# Designing a minibinder against a bacterial CoA-binding protein

Target, a bacterial CoA-binding protein: MTLKRIFTDSVNIAVCGMSRDPRKAASRVPAFLAEKGYRIIPINPSAREIMGLRCYASLDEVEERIDVLEVFRPPAEVPAIAARAARRRAERGDVHVLWLQEGITSPEAASIAVEAGMDYVEDRCMLKEYLRLMG

Starting binder: MSEEEKERLRQEIKGRIARIVRAAYERLDELARAGTEEQQRQVRRRMRLAVARLVAEAKANGANLFKVWGDIREAHERAYREMLERRARQ

Structure prediction before any mutation:
């Protein structure tokens, strides 16, 4: 699977750790993707709304189909996030891609994603990769 | 543009988004039964690009993008609910 295929095939991007702060990548990157027509689904337990969009407290609460789970959380939290994504994939058949943003890696999450049949990306910015591959 | 003209444009764009998304969901529902994965990918891609063009138009004319994101969410929610209702009647 190529990274370009992720961008051409996806519509729904859930963003774990999405931020309201326009100075942060966790705000700027989802806003960029929304402008490209992707449906952004914010996940942040500390907010009810981000960018005018309903914000879910957890992945389990997301009612929409998820193509990509984009993660802006510290590496120490990532294994638990990957495990929840794998469980959701087993139960609902979605979450086709687990994407860890720039600076975020997890050998454990990589193993979990492979076992669950998710495409796995780490330490890459979706905005930068979009510009490189789709521009 | 005045604030009134910007809001009128947003409402027009909202209607166009709703029609695009509804048509896409209807087509995807048809393809789920007898279509290919490639056909489904093409429908999703066309919907995304058409929505992106409308967002660009709204942005260029100073519309409130937070409201536009909400309009897109509402369009998807309505189209999905309509699809489920159709399936329940069959």
């Amino acid at each position: 699977m190529t990274l370009k295929r992720i961008f051409t095939d996806s519509v729904n991007i859930a963003v774990c750790g999405m931020s309201r702060d326009p100075r942060k990548a966790a705000s700027r990157v989802p806003a960029f993707l929304a402008e490209k027509g992707y449906r952004i689904i914010p996940i942040n337990p500390s907010a009810r709304e981000i960018m005018g969009l309903r914000c879910y407290a957890s992945l389990d609460e997301v009612e929409e189909r998820i193509d990509v789970l984009e993660v802006f959380r510290p590496p120490a939290e990532v294994p638990a996030i990957a495990a929840r994504a794998a469980r959701r994939r087993a139960e609902r058949g979605d979450v086709h891609v687990l994407w860890l943003q720039e600076g975020i890696t997890s050998p454990e999450a990589a193993s979990i994603a492979v076992e669950a049949g998710m495409d796995y990306v780490e330490d890459r910015c979706m905005l930068k990769e979009y510009l490189r591959l789709m521009g | 543009m005045s604030e009134e003209e910007k809001e009128r444009l947003r409402q027009e764009i909202k209607g166009r988004i709703a029609r695009i998304v509804r048509a896409a969901y209807e087509r995807l529902d048809e393809l789920a039964r007898a279509g290919t994965e490639e056909q489904q990918r093409q429908v999703r891609r066309r919907m995304r690009l058409a929505v992106a063009r409308l967002v660009a138009e709204a942005k260029a004319n100073g519309a409130n993008l937070f409201k536009v994101w909400g309009d897109i969410r509402e369009a998807h929610e309505r189209a999905y609910r309509e699809m489920l209702e159709r399936r329940a009647r069959q």

All structures and binding outcomes here are computed predictions, and none has been measured.

## Trial 1

Is changing the binder's arginine 41 to leucine and arginine 48 to valine predicted to gain affinity?

Result: No, predicted affinity falls sharply, so the starting design remains the reference, the best so far. Arg41 forms a salt bridge with target Asp9, and Arg48 hydrogen-bonds to the backbone of target Lys36. Hydrocarbon side chains can do neither, and the variant has no reliable placement.

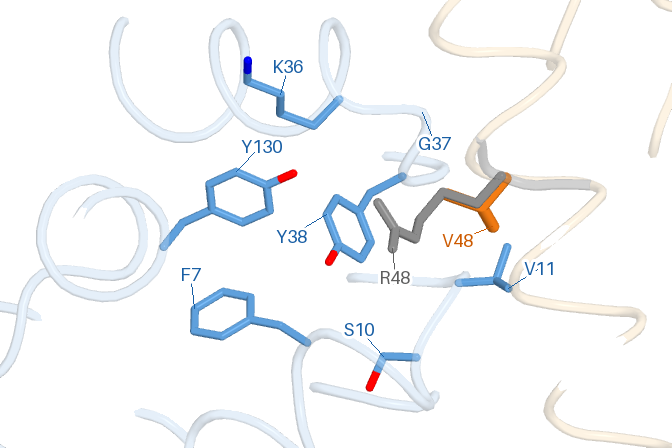
Arginine 48 to valine, overlaid on the reference pose near target Lys36 and Tyr38, with the old side chain gray, the new orange and target residues blue. Throughout, dashed lines are the polar contacts of just the one model drawn; a bond that most other predictions lack is treated as absent in the text.

## Trial 2

If binder arginine 44 changes to histidine and arginine 48 to tyrosine, does predicted binding suffer?

Result: Yes, modelled binding suffers badly. In the reference, Arg44 rests against target Val11 and Arg48 lies along target Gly37 and Tyr38. Rigid rings may fit less well than flexible arginines, though the variant's contacts are uncertain.

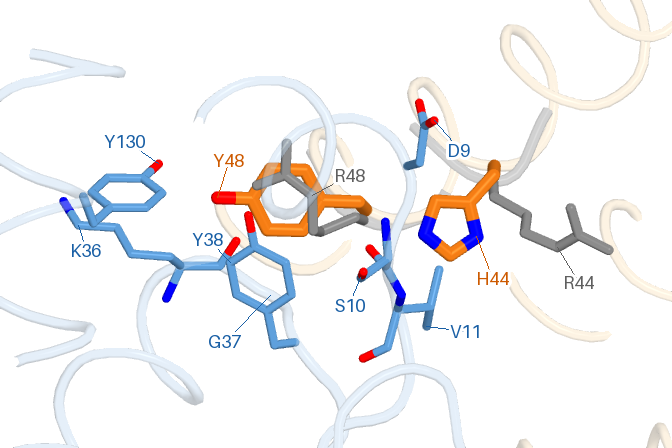
Arginine 44 to histidine and arginine 48 to tyrosine, overlaid on the reference pose near target Val11 and Tyr38.

## Trial 3

Is binder arginine 48 to histidine predicted to be affinity-enhancing, affinity-reducing or affinity-neutral?

Result: Strongly affinity-reducing, by prediction. This substitution alone leaves no convincing complex. Histidine is probably too short to reproduce arginine's hydrogen bond to the target's Lys36 backbone.

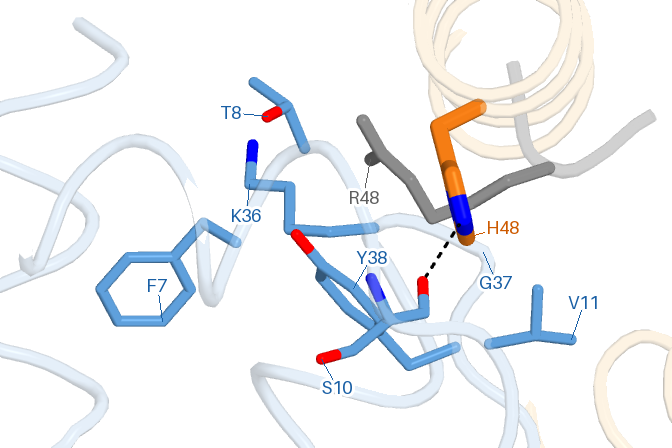
Arginine 48 to histidine beside target Lys36, Gly37 and Tyr38.

## Trial 4

What is the expected binding outcome of binder lysine 59 to threonine?

Result: Much weaker binding is expected. Lys59 lies against target Glu35 and pairs with its charge. Short, neutral threonine cannot form that salt bridge, which may be why the binder finds no settled position.

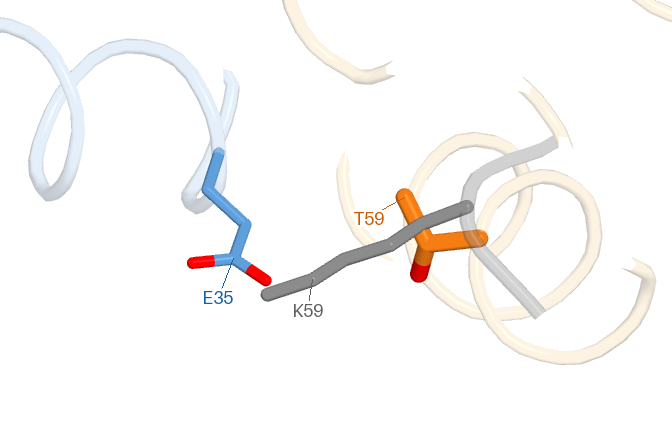
Lysine 59 to threonine near target Glu35.

## Trial 5

Is binder tryptophan 69 to tyrosine a predicted gain-of-affinity substitution?

Result: Yes, predicted affinity improves greatly, and this variant becomes the reference. Tyr69 covers the same hydrophobic target patch as tryptophan: Ala34, Met51 and Leu53. Binder Arg73 also gains a hydrogen bond to the backbone of target Arg54, so the smaller ring may let the binder's third helix sit better.

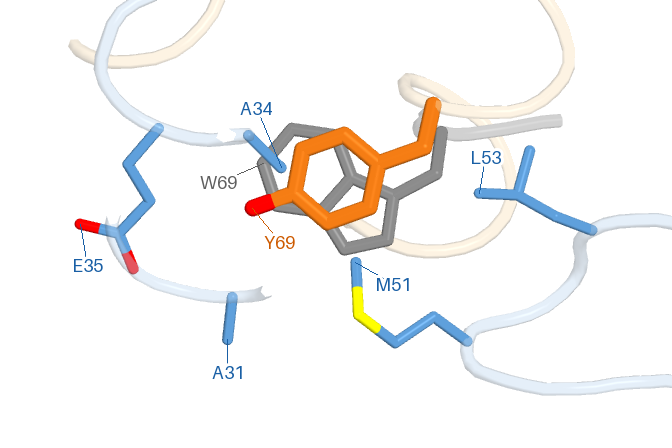
Tryptophan 69 to tyrosine among target Ala34, Met51 and Leu53.

## Trial 6

If binder phenylalanine 66 changes to threonine and glutamate 77 to arginine, does predicted binding suffer?

Result: Yes, computed binding suffers severely. Phe66 contacts target Met51 and Gly52, while Glu77 sits near the like-charged target Glu64. Arginine could in principle relieve that repulsion, yet no dependable complex emerges. This trial cannot separate the two substitutions.

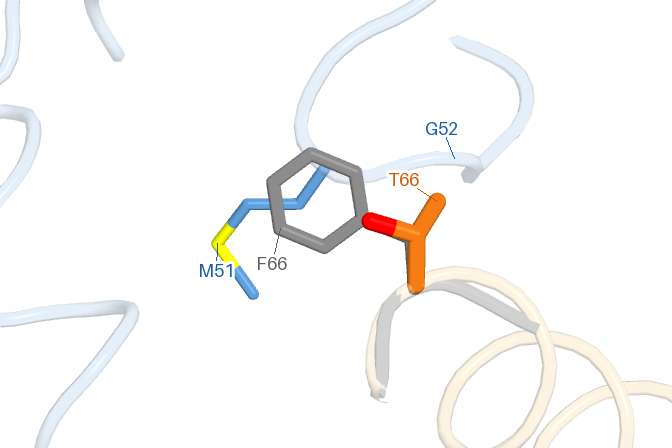
Phenylalanine 66 to threonine, overlaid on the reference pose near target Met51 and Gly52.

## Trial 7

Does binder tyrosine 69 to glutamine enhance, reduce or preserve predicted affinity?

Result: It greatly reduces predicted affinity. The binder's placement becomes uncertain, plausibly because a flexible, polar amide cannot replace an aromatic ring against target Ala34, Met51 and Leu53.

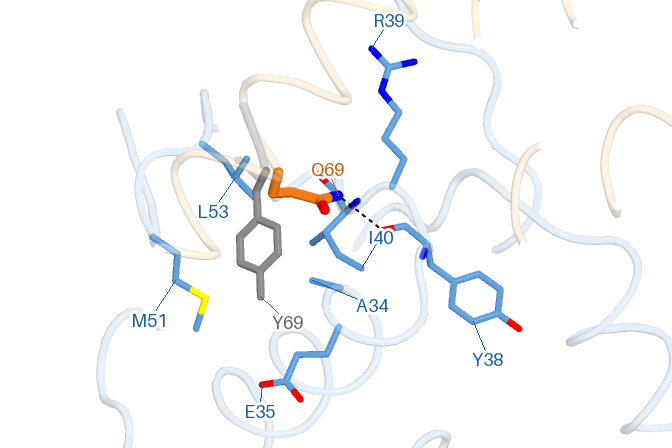
Tyrosine 69 to glutamine near target Ala34, Met51 and Leu53.

## Trial 8

What is the expected binding outcome of binder alanine 52 to asparagine with phenylalanine 66 to tyrosine?

Result: Greatly diminished binding is expected. Ala52 fits against target Lys36, and Phe66 against target Met51 and Gly52. Both replacements add bulk and polarity, and either could be responsible; the modelled complex is too uncertain to tell.

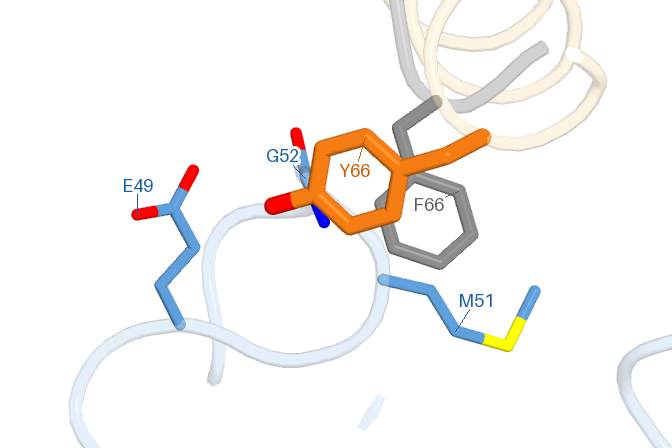
Phenylalanine 66 to tyrosine near target Glu49, Met51 and Gly52.

## Trial 9

Is binder lysine 59 to arginine a predicted gain-of-affinity substitution?

Result: No, it reduces predicted affinity. Arg59 keeps the salt bridge to target Glu35 but loses lysine's close packing against it, suggesting that shape matters here as well as charge.

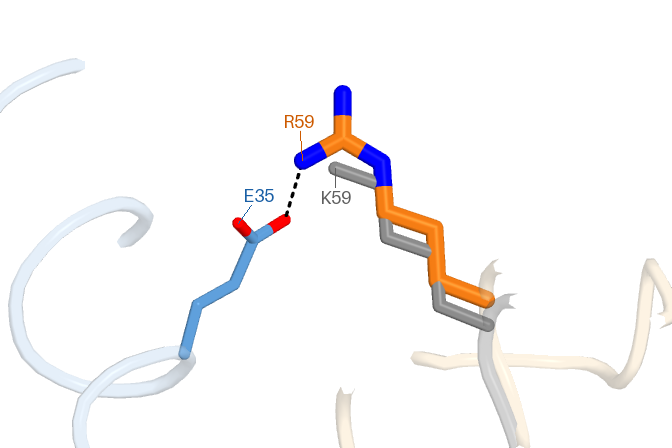
Lysine 59 to arginine beside target Glu35.

## Trial 10

If binder alanine 75 changes to lysine, does predicted binding suffer?

Result: Yes, modelled binding suffers heavily. Ala75 has no consistent contact with the target, so contacts do not explain why the complex becomes unreliable. A long, charged side chain might disturb the binder's own fold.

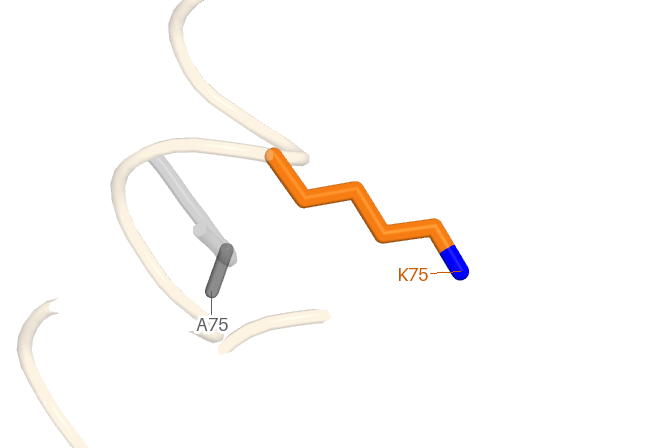
Alanine 75 to lysine, with no target residue close enough to draw.

## Trial 11

Does binder leucine 65 to phenylalanine with arginine 73 to tyrosine enhance, reduce or preserve predicted affinity?

Result: The pair sharply reduces predicted affinity and leaves no clear binding mode. Leu65 only grazes target Glu35. Arg73 does much more, hydrogen-bonding to the target's Arg54 backbone and Tyr56 and forming a salt bridge with its Glu64. Losing that network is a plausible cause, although Phe65 may contribute.

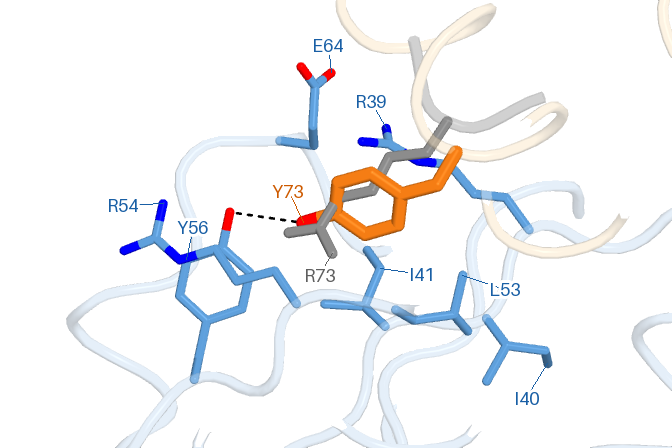
Arginine 73 to tyrosine near target Arg54, Tyr56 and Glu64.

## Trial 12

What is the expected binding outcome of binder arginine 41 to serine with phenylalanine 66 to tryptophan?

Result: Roughly unchanged binding is expected, and the reference stays. Ser41 trades packing against target Asp9 for a hydrogen bond to it and removes a positive charge near target Arg5. Trp66 still meets target Met51 and Gly52, while binder Arg73 loses its hydrogen bond to target Tyr56. Gains and losses may cancel.

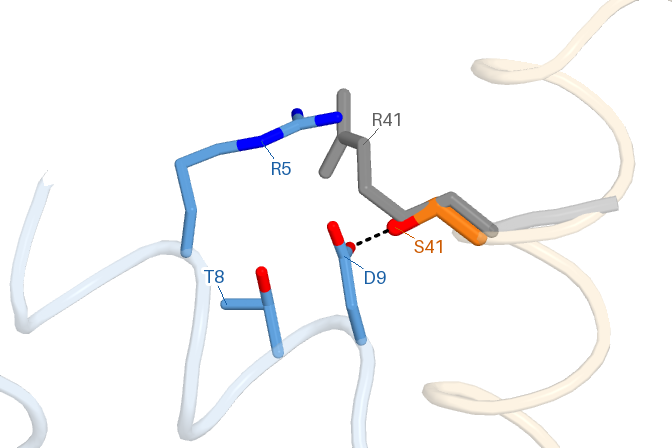
Arginine 41 to serine near target Arg5, Thr8 and Asp9.

## Trial 13

Is changing binder leucine 28 to alanine and glycine 70 to alanine predicted to gain affinity?

Result: Yes, predicted affinity improves, and both substitutions join Tyr69 in the reference. Position 28 has no stable target contact before or after, and Ala70 brushes target Gly52 as well as the Leu53 that glycine grazes. Elsewhere, binder Arg44 gains a salt bridge to target Asp67, and binder Arg45 meets target Thr8. Replacing glycine may steady the third helix, but neither substitution is tested alone.

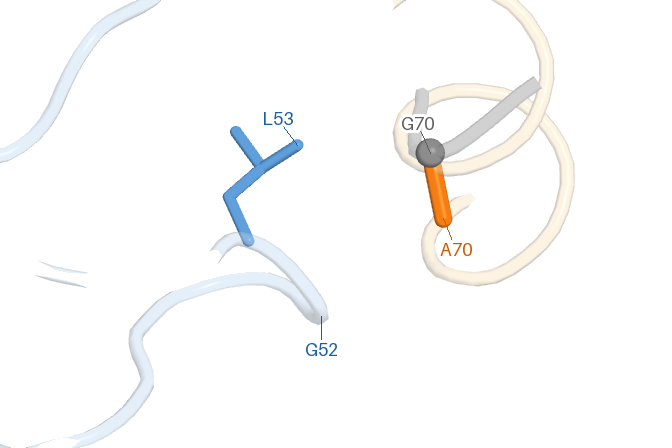
Glycine 70 to alanine beside target Gly52 and Leu53.

## Trial 14

If binder phenylalanine 66 alone changes to threonine, does predicted binding suffer?

Result: No, predicted binding holds about steady, and the reference keeps Phe66. Thr66 still contacts target Met51, so the ring seems dispensable. This points toward Arg77 as the problem in trial 6, although the reference has since changed.

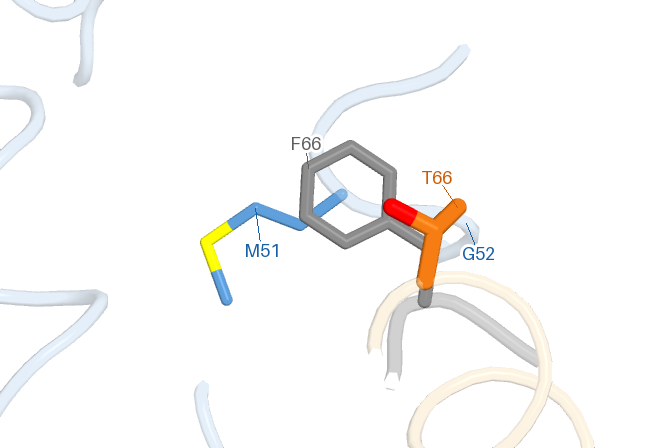
Phenylalanine 66 to threonine beside target Met51 and Gly52.

## Trial 15

Does binder alanine 52 to lysine with arginine 73 to lysine enhance, reduce or preserve predicted affinity?

Result: The pair reduces predicted affinity, and the binder docks differently. Position 52 moves from target Lys36 to Pro107. Position 73 leaves target Leu53, Arg54 and Glu64 for Val114, Gly117, Met118 and a salt bridge with Asp119. Crowding or repulsion between binder Lys52 and target Lys36 could disfavor the original site.

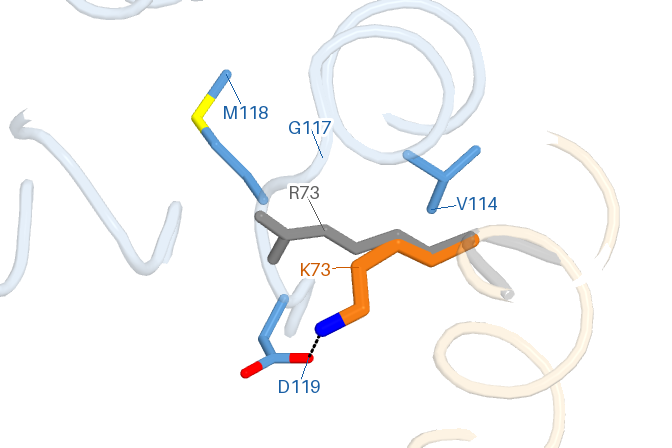
Arginine 73 to lysine near target Val114, Met118 and Asp119, with the old binder overlaid on the new pose.

## Trial 16

What is the expected binding outcome of binder glutamate 38 to glutamine with arginine 48 to methionine?

Result: Far weaker binding is expected. Gln38 gives up a faint contact with target Arg5. Met48 lies against target Val11, Gly37 and Tyr38 but lacks the hydrogen bond to Lys36, probably the larger loss. Binder Arg44 also loses its salt bridge to target Asp67, and a new one between binder Glu77 and target Arg39 apparently does not compensate.

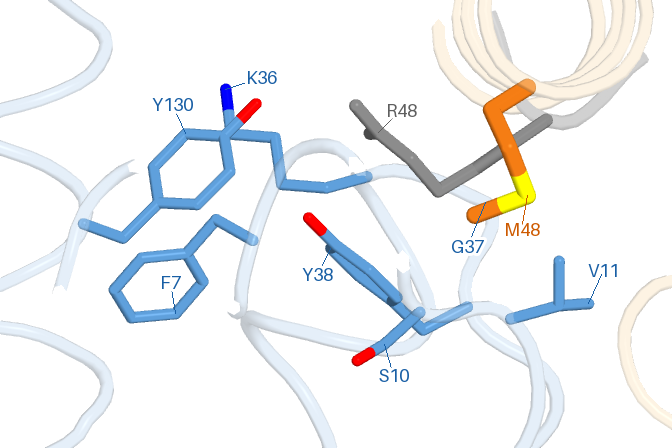
Arginine 48 to methionine near target Val11, Lys36, Gly37 and Tyr38.

## Trial 17

Is changing binder alanine 70 to leucine and arginine 73 to glutamate predicted to gain affinity?

Result: No, predicted affinity drops. Leu70, like alanine, only skims target Gly52 and Leu53. Glu73 loses arginine's bonds to the target's Arg54 backbone and Glu64, merely brushing its Arg39 and Leu53. That probably outweighs a new salt bridge between binder Glu38 and target Arg5.

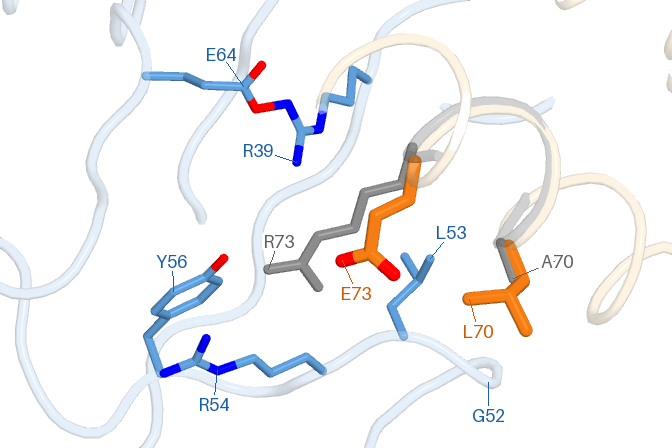
Alanine 70 to leucine and arginine 73 to glutamate near target Leu53, Arg54 and Glu64.

## Trial 18

If lysine 59 changes to threonine in the current reference binder, does predicted binding suffer?

Result: Yes, computed binding suffers greatly. As in trial 4, no trustworthy complex forms, suggesting that the improvements elsewhere cannot replace the salt bridge to target Glu35.

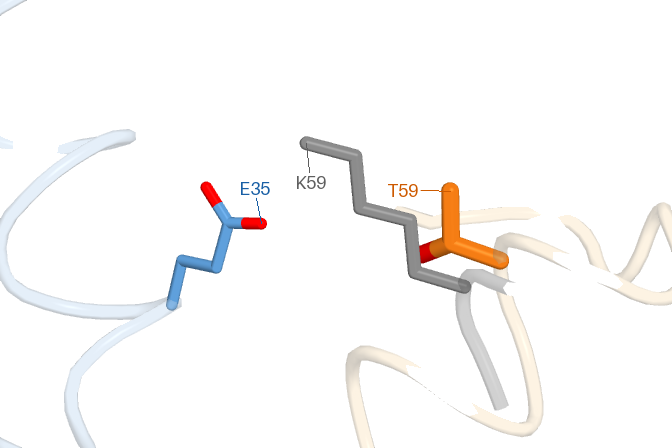
Lysine 59 to threonine beside target Glu35.

## The final design and what the target wants

The best design comes from trial 13 and is predicted to bind far better than the start. It carries leucine 28 to alanine, tryptophan 69 to tyrosine and glycine 70 to alanine.

Final binder: MSEEEKERLRQEIKGRIARIVRAAYERADELARAGTEEQQRQVRRRMRLAVARLVAEAKANGANLFKVYADIREAHERAYREMLERRARQ

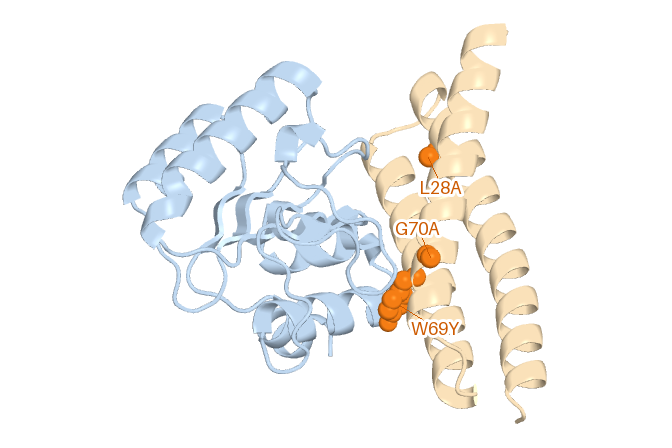
The final complex, with the target pale blue, the binder pale orange and side chains that differ from the start as orange spheres.

On the binder's second helix, the predictions favor Arg48 reaching the target's Lys36 backbone and Lys59 pairing with its Glu35. On the third, they favor an aromatic ring at 69, tyrosine over tryptophan, against target Ala34, Met51 and Leu53. Paired substitutions more tentatively support Arg73 facing target Arg54 and Glu64, and alanines at binder positions 28, 52 and 70. Binder positions 41 and 66 tolerate some variation.

The predictions argue against replacing the binder's Arg48 or Lys59, even by arginine in the latter case, and against glutamine at 69 or lysine at 75.